Client: How can a small protein grip a helical surface where charged side chains surround a few greasy ones? My target is tubulin-specific chaperone A from Agaricomycetes, or possibly one domain of it.

Target sequence: MSDTAALRRQLKIKTGSAKRLFKEHKSYQKEEEDLTRKLDKLIGENGEEWPIKNTRKMLEESQRLIQDTSSRLGTAVQDLREVTVAAEKVPELDASPELVAAQETLETVSI

Starting 63-residue minibinder: MLDELLDRMSLDELLDFMIEVMREAERRVASSGNSSASRRVREELEDFAFELFRRWRRRKFRW

Predicted complex (target, then binder):
Amino acid sequence: MSDTAALRRQLKIKTGSAKRLFKEHKSYQKEEEDLTRKLDKLIGENGEEWPIKNTRKMLEESQRLIQDTSSRLGTAVQDLREVTVAAEKVPELDASPELVAAQETLETVSI
Amino acid sequence: MLDELLDRMSLDELLDFMIEVMREAERRVASSGNSSASRRVREELEDFAFELFRRWRRRKFRW
Repeated sequence: MSDTAALRRQLKIKTGSAKRLFKEHKSYQKEEEDLTRKLDKLIGENGEEWPIKNTRKMLEESQRLIQDTSSRLGTAVQDLREVTVAAEKVPELDASPELVAAQETLETVSI
Repeated sequence: MLDELLDRMSLDELLDFMIEVMREAERRVASSGNSSASRRVREELEDFAFELFRRWRRRKFRW
């Protein structure tokens, strides 16, 4: 029966996709934090307007990337959750590495 | 060579570097007294700074 093999493959692919998007999302959040801190420092040092403006533009790009990755992550998590629920009904996949990895990923991303 | 330098830089260090480059360039153009040239140089350096920032980001997020 190839249905079990198909589910196992989907678990692996969608787990990887969700993990990648989660890492990207967190990375852009860190970038936003660093840029915000730098922007505040530049304003507090009575800096020239163009460095402040330039840094603000970079911050705005990071914020767009946060929103973009957040949206794509939500879709990837939903896709992974659906496959995980289906796989949990298959006795042959019980405690399999692919299923456990998917379950752990869903738990990590929800927080 | 550039990539090796970017690998060693934090975001804060990168931003300080770009700000100093732009400050120096602006000082040199401002001494010419040509405000149109100064504005053009600033715009070009802002584009360069963004390209460098995006390149730095790619180096930090390689996988």

Consultant: It has to cover nonpolar surface without stranding charges away from water. All structures here, and all verdicts on binding, are computed rather than measured. Each variant is made from, and compared with, the best design so far, called the reference.

Client: Characterise the predicted effect of L11D on binding.

Consultant: Unfavourable: binding suffers. Leu11, in the binder's second helix, rests against the target's Leu35, whereas aspartate finds no lasting partner. A charge probably makes poor cover for a leucine.

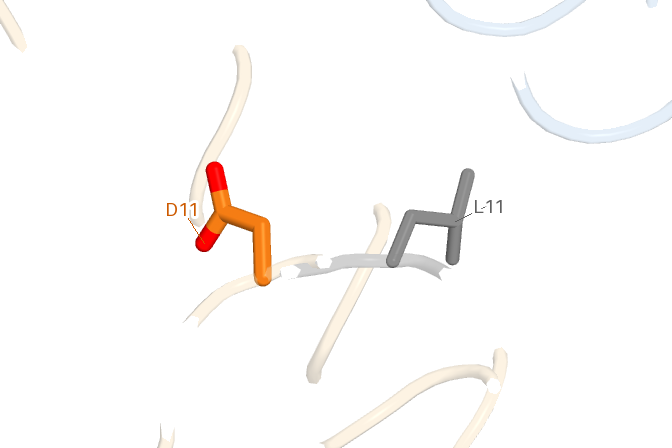
L11D, with the old binder overlaid on the new pose and no target residue near enough to draw; close-ups show old side chains gray, new ones orange and target residues blue. These views use one predicted model apiece and draw its polar contacts as dashes; a bond that most other predictions lack is treated as absent in the text.

Client: How does the variant with L11I, M22I, F50L and R54I fare?

Consultant: Far worse, in the prediction. Ile11 and Ile22 still reach the target, but on the binder's third helix, Leu50 only grazes target Met58 where phenylalanine spanned Lys57, Met58 and Glu61. Ile54 forfeits the salt bridge to target Glu61. No one substitution can be blamed.

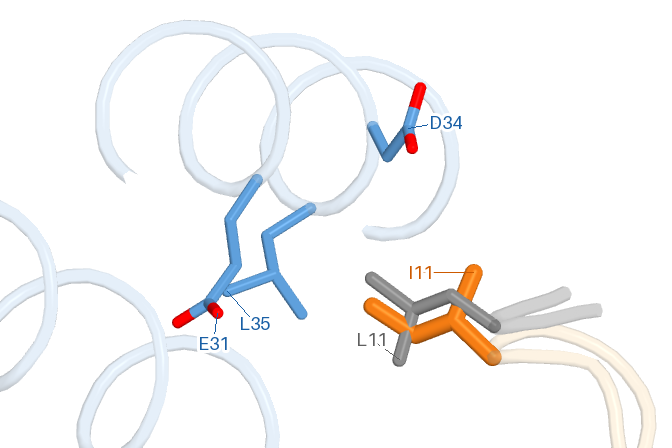
L11I beside target Glu31, Asp34 and Leu35.

Client: Does M18L with F50M represent an improvement?

Consultant: Yes, a predicted improvement, and both are carried forward. Binder Met50 keeps contact with target Lys57 and Met58, while Leu18 eases away from Met58. Binder Glu46 gains a hydrogen bond to target Trp50. Flexible methionine may let the helices settle, but the credit belongs to the pair.

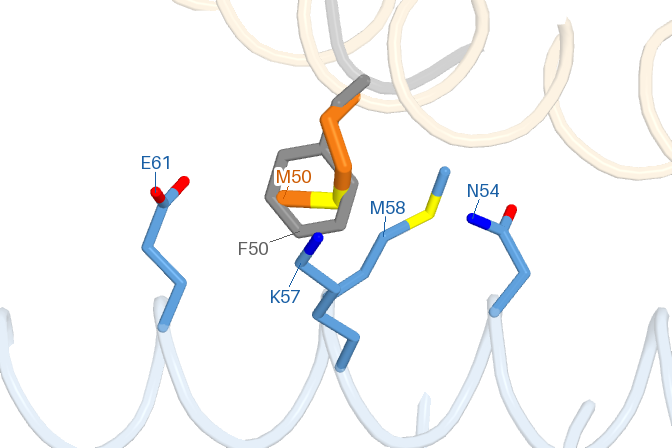
F50M beside target Asn54, Lys57, Met58 and Glu61.

Client: Is R23F with R42Q predicted to improve on the reference?

Consultant: No, it is a large step backward. In the reference, binder Arg23 forms a salt bridge with Glu48 in a target loop, and Arg42 leans on target Trp50. The variant cannot be placed reliably, so its contacts are unknown.

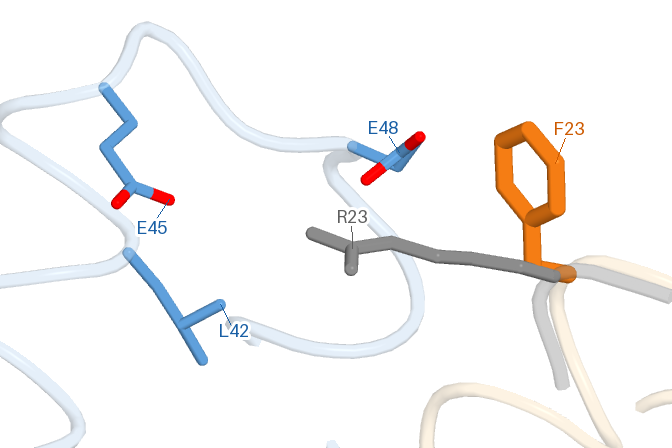
R23F overlaid on the earlier design's pose, near target Leu42, Glu45 and Glu48.

Client: Does W63R bind more tightly?

Consultant: No, about as tightly, by the prediction, so the reference stays. The binder's terminal tryptophan lies against target Lys23, which arginine hardly reaches. That peripheral contact seems to matter little.

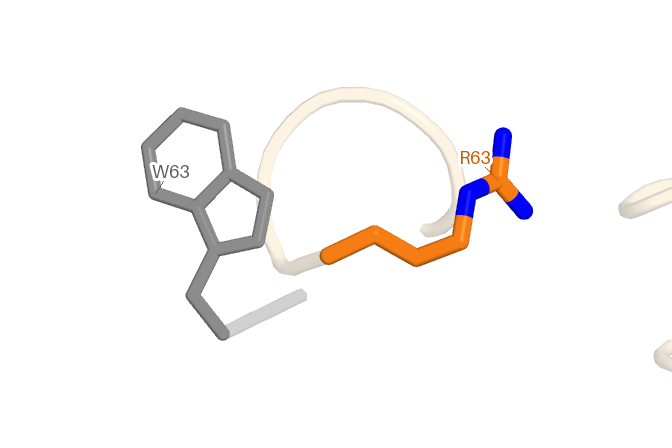
W63R, with the old binder overlaid on the new pose and no target residue near enough to draw.

Client: Characterise the effect of F53L with R54A.

Consultant: Neutral: predicted binding is essentially unaltered, and neither is kept. Binder Leu53 retains target Glu31 but loses Met58, and Ala54 gives up the bridge to Glu61. A new bridge from binder Asp12 to target Arg37 may compensate.

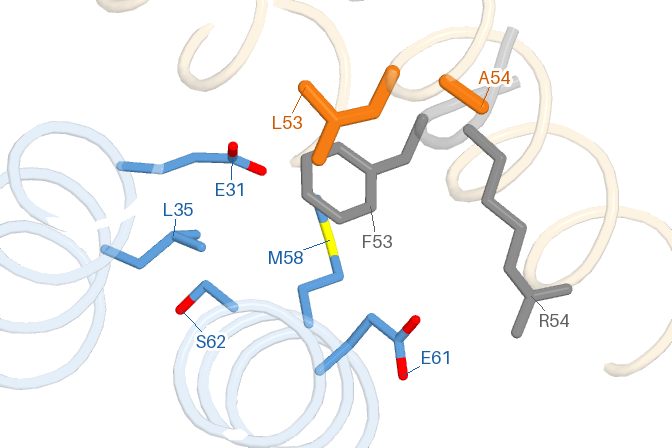
F53L and R54A near target Glu31, Leu35, Met58, Glu61 and Ser62.

Client: How does the combination R23A, E26I, M50S and F61D fare?

Consultant: It is predicted to fare far worse, with no trustworthy binding arrangement. The original residues touch target Glu48, Trp50, Met58 and Tyr28 respectively, among others, so this disturbs the interface along its whole length.

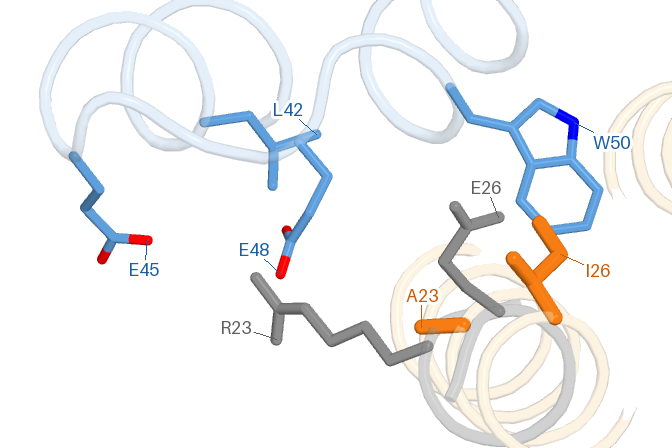
R23A and E26I overlaid on the earlier design's pose, near target Leu42, Glu45, Glu48 and Trp50.

Client: Is R54Y with F61K an improvement?

Consultant: No, a predicted regression. Binder Tyr54 hydrogen-bonds to target Glu61 in place of a salt bridge. Lys61 pairs with target Glu24 but abandons Ser27 and Tyr28, which phenylalanine covered. Binder Arg23 also switches from target Glu48 to Glu45. New polar contacts apparently fail to repay these losses.

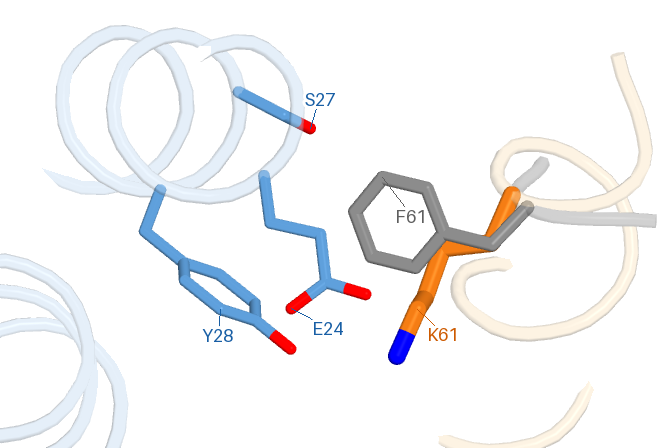
F61K beside target Glu24, Ser27 and Tyr28.

Client: Is L15Y with M50Y expected to beat the reference?

Consultant: No, it falls far behind. Binder Tyr15 hydrogen-bonds to target Asn54 and Thr55, and Tyr50 to Glu61. However, position 15 leaves target Leu35 and Met58, and binder Ile19 leaves Leu42. The rings may be too bulky for close nonpolar packing.

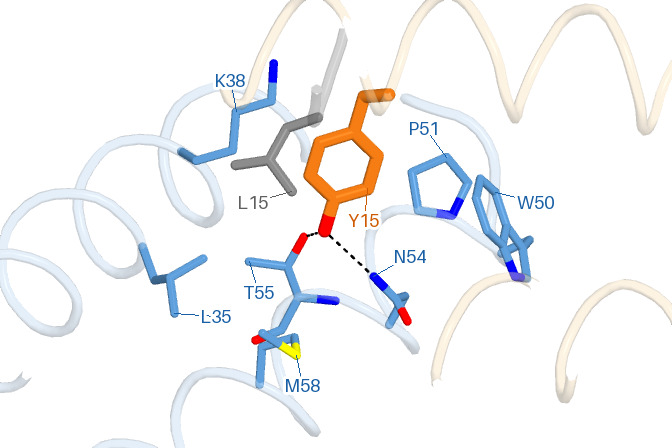
L15Y among target Leu35, Lys38, Trp50, Pro51, Asn54, Thr55 and Met58.

Client: Does the variant with D12E, I19M, R23A and R54N bind more tightly?

Consultant: No, much less tightly, as modelled. Binder positions 12, 23 and 54 lose their salt bridges to target Lys38, Glu48 and Glu61, and Met19 misses target Leu42. Their separate costs are unknown.

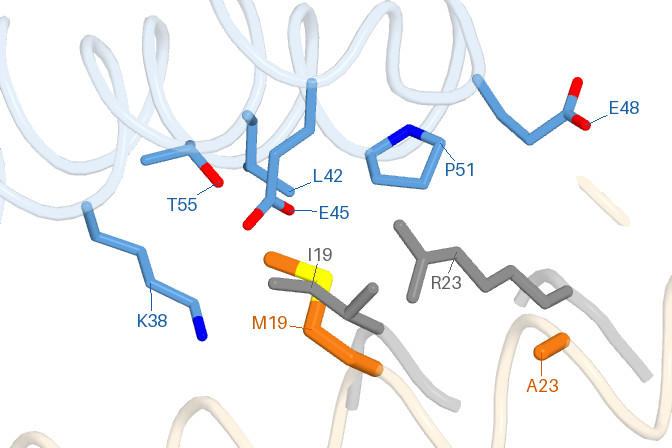
I19M and R23A near target Lys38, Leu42, Glu45, Glu48, Pro51 and Thr55.

Client: Characterise the effect of L11Y.

Consultant: Strongly unfavourable: predicted binding suffers. Binder Leu11 sits by target Glu31 in this reference, whereas tyrosine reaches across to hydrogen-bond with Asn54 and Thr55. The binder shifts, pulling its Leu15 off target Leu35 and breaking its Asp16 bridge to Lys38. The ring seems to fit only by displacing its neighbours.

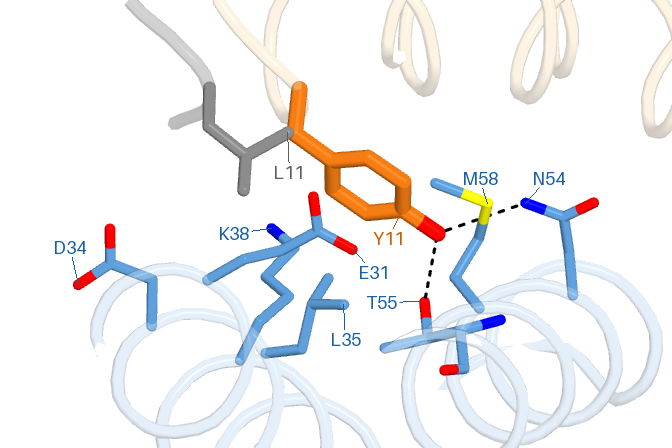
L11Y among target Glu31, Asp34, Leu35, Lys38, Asn54, Thr55 and Met58.

Client: How do L11E, R23Q, A25I and R57Q fare together?

Consultant: Far worse, and the prediction yields no dependable complex. Binder Arg23 and Arg57 both pair with target glutamates in the reference, so neutralising them is a plausible cause. The new charge at 11, or extra bulk at 25 beside target Trp50, could contribute.

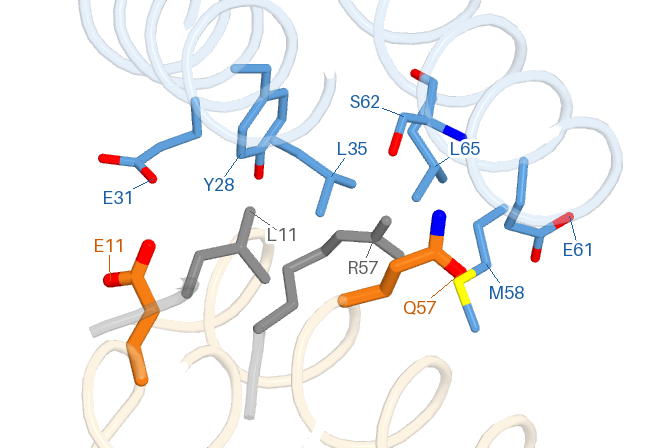
R57Q and L11E near target Tyr28, Glu31, Leu35, Met58, Glu61, Ser62 and Leu65.

Client: Does R57W represent an improvement?

Consultant: No, a large predicted regression. Binder Arg57 lies along target Tyr28 and Leu65 while bridging Glu31 and Glu61. Tryptophan keeps that packing but cannot form the bridges, which suggests the charge matters.

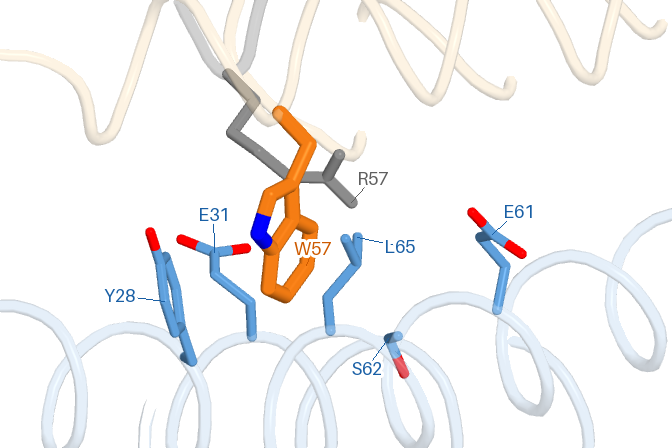
R57W beside target Tyr28, Glu31, Glu61, Ser62 and Leu65.

Client: Is R57V predicted to be an improvement?

Consultant: No, a long step backward. Valine touches only target Tyr28, losing Leu65 and the bridges. With large and small nonpolar replacements both faring badly, the missing positive charge is the likely common cause.

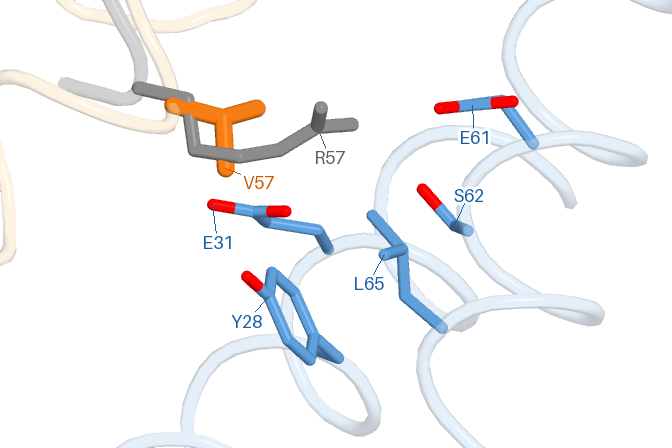
R57V beside target Tyr28, Glu31, Glu61, Ser62 and Leu65.

Client: Does M22Y bind more tightly?

Consultant: Yes, in the prediction, and it becomes the reference. Like methionine, binder Tyr22 meets target Trp50 and Pro51, but it trades Asn54 for Glu48. Binder Ala49 also meets Trp50, though Glu26 and Glu46 let go of it. A broad ring plausibly suits the tryptophan and proline surfaces.

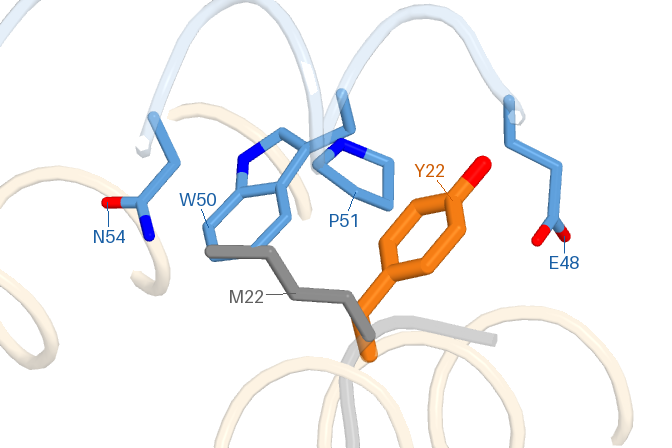
M22Y beside target Glu48, Trp50, Pro51 and Asn54.

Client: Characterise the effect of D12G, L15F, R42E and R57Y together.

Consultant: Strongly unfavourable, as computed. Binder Gly12 loses the bridge to target Lys38, and Phe15 trades Met58 for Leu42 and Thr55. Glu42 preserves the contacts with target Trp50. Tyr57 hydrogen-bonds to target Thr69 but loses the glutamate bridges, which fits the earlier results at that position.

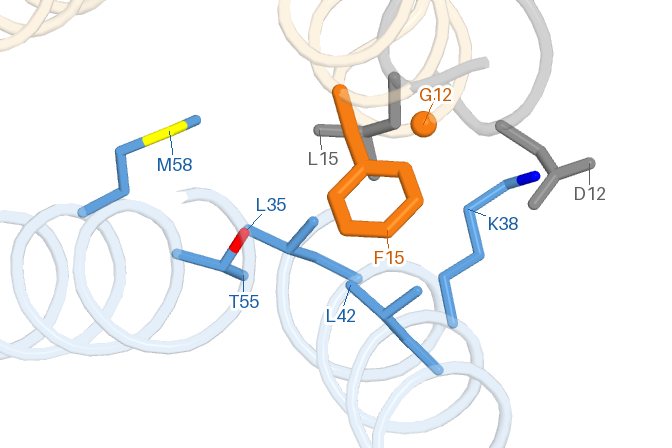
L15F and D12G near target Leu35, Lys38, Leu42, Thr55 and Met58.

Client: How does D12E fare on its own?

Consultant: About equally, in the prediction, so it is not adopted. Binder Asp12 bridges to target Lys38, while the longer glutamate only brushes Lys38 and Lys41. That bridge seems dispensable here.

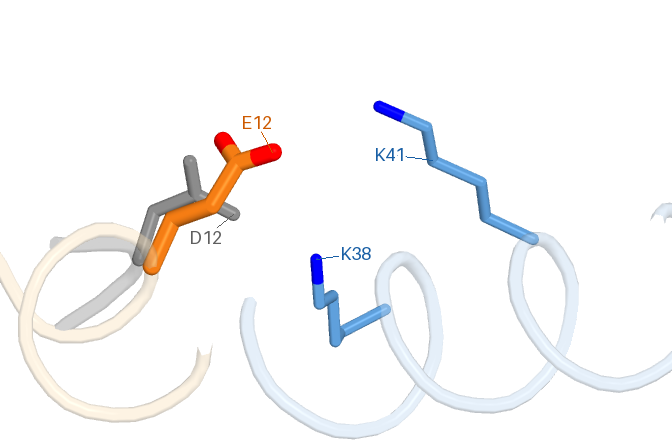
D12E beside target Lys38 and Lys41.

Client: Is D12E with L15V, L45A and F61L an improvement?

Consultant: Yes, a predicted improvement, and all four are kept. Binder Glu12 now bridges target Lys38 and Lys41. Val15 releases target Leu35 but holds Lys38 and Met58, Ala45 still touches Trp50, and Leu61 retains Glu24 and Tyr28. Binder Leu18 and Ile19 regain target Met58 and Leu42. Smaller side chains may allow closer seating, though none is tested alone.

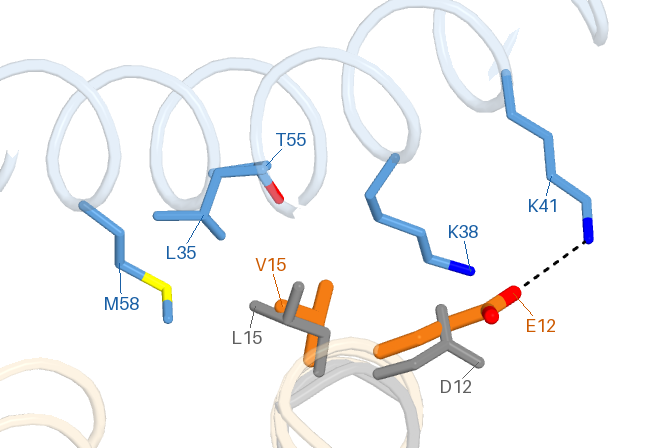
L15V and D12E near target Leu35, Lys38, Lys41, Thr55 and Met58.

Client: Is Y22D predicted to improve on the reference?

Consultant: No, it is a step backward. Aspartate touches and hydrogen-bonds to target Trp50, but binder Arg42 and Ala45 lose their hold on that residue. A small charged group probably covers the indole less well than a ring does.

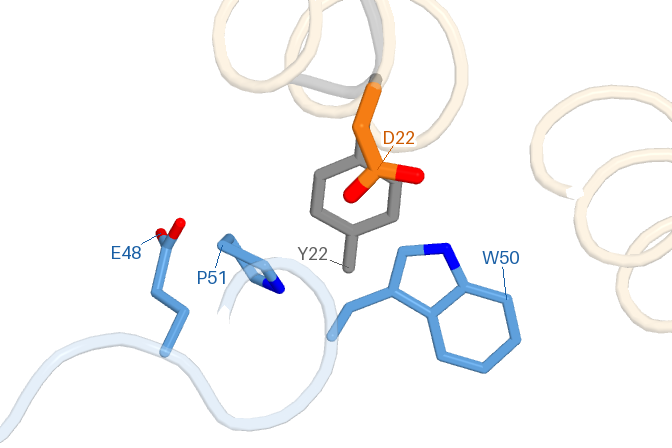
Y22D beside target Glu48, Trp50 and Pro51.

Client: Which design is best overall?

Consultant: The one carrying D12E, L15V, M18L, M22Y, L45A, F50M and F61L. It is predicted to bind far better than the start, with a confidently modelled interface.

Final sequence: MLDELLDRMSLEELVDFLIEVYREAERRVASSGNSSASRRVREEAEDFAMELFRRWRRRKLRW

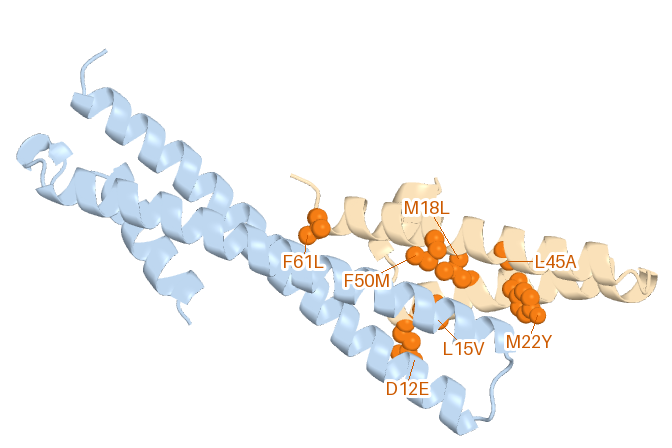
The final complex, with the target pale blue, the binder pale orange and side chains that differ from the start as orange spheres.

Client: What does this target want from a binder?

Consultant: The predictions favour compact nonpolar side chains at binder positions 11, 15, 18 and 19, over target Leu35, Met58, Leu42 and Pro51. They favour tyrosine at 22 against target Trp50, with methionine at 50 and leucine at 61 suiting the surfaces around Met58 and Tyr28.

Around that packing, they favour complementary charges: acids at binder 12 and 16 facing target Lys38, and especially Arg57 between target Glu31 and Glu61. Binder Arg23, facing target Glu48, also looks worth keeping, although it is only ever replaced alongside other substitutions. Binder positions 53, 54 and 63 appear more tolerant.

They disfavour aspartate at 11 or 22, uncharged residues at 57, aromatic bulk at 11 and perhaps 15, and hydrogen bonds gained at the expense of packing.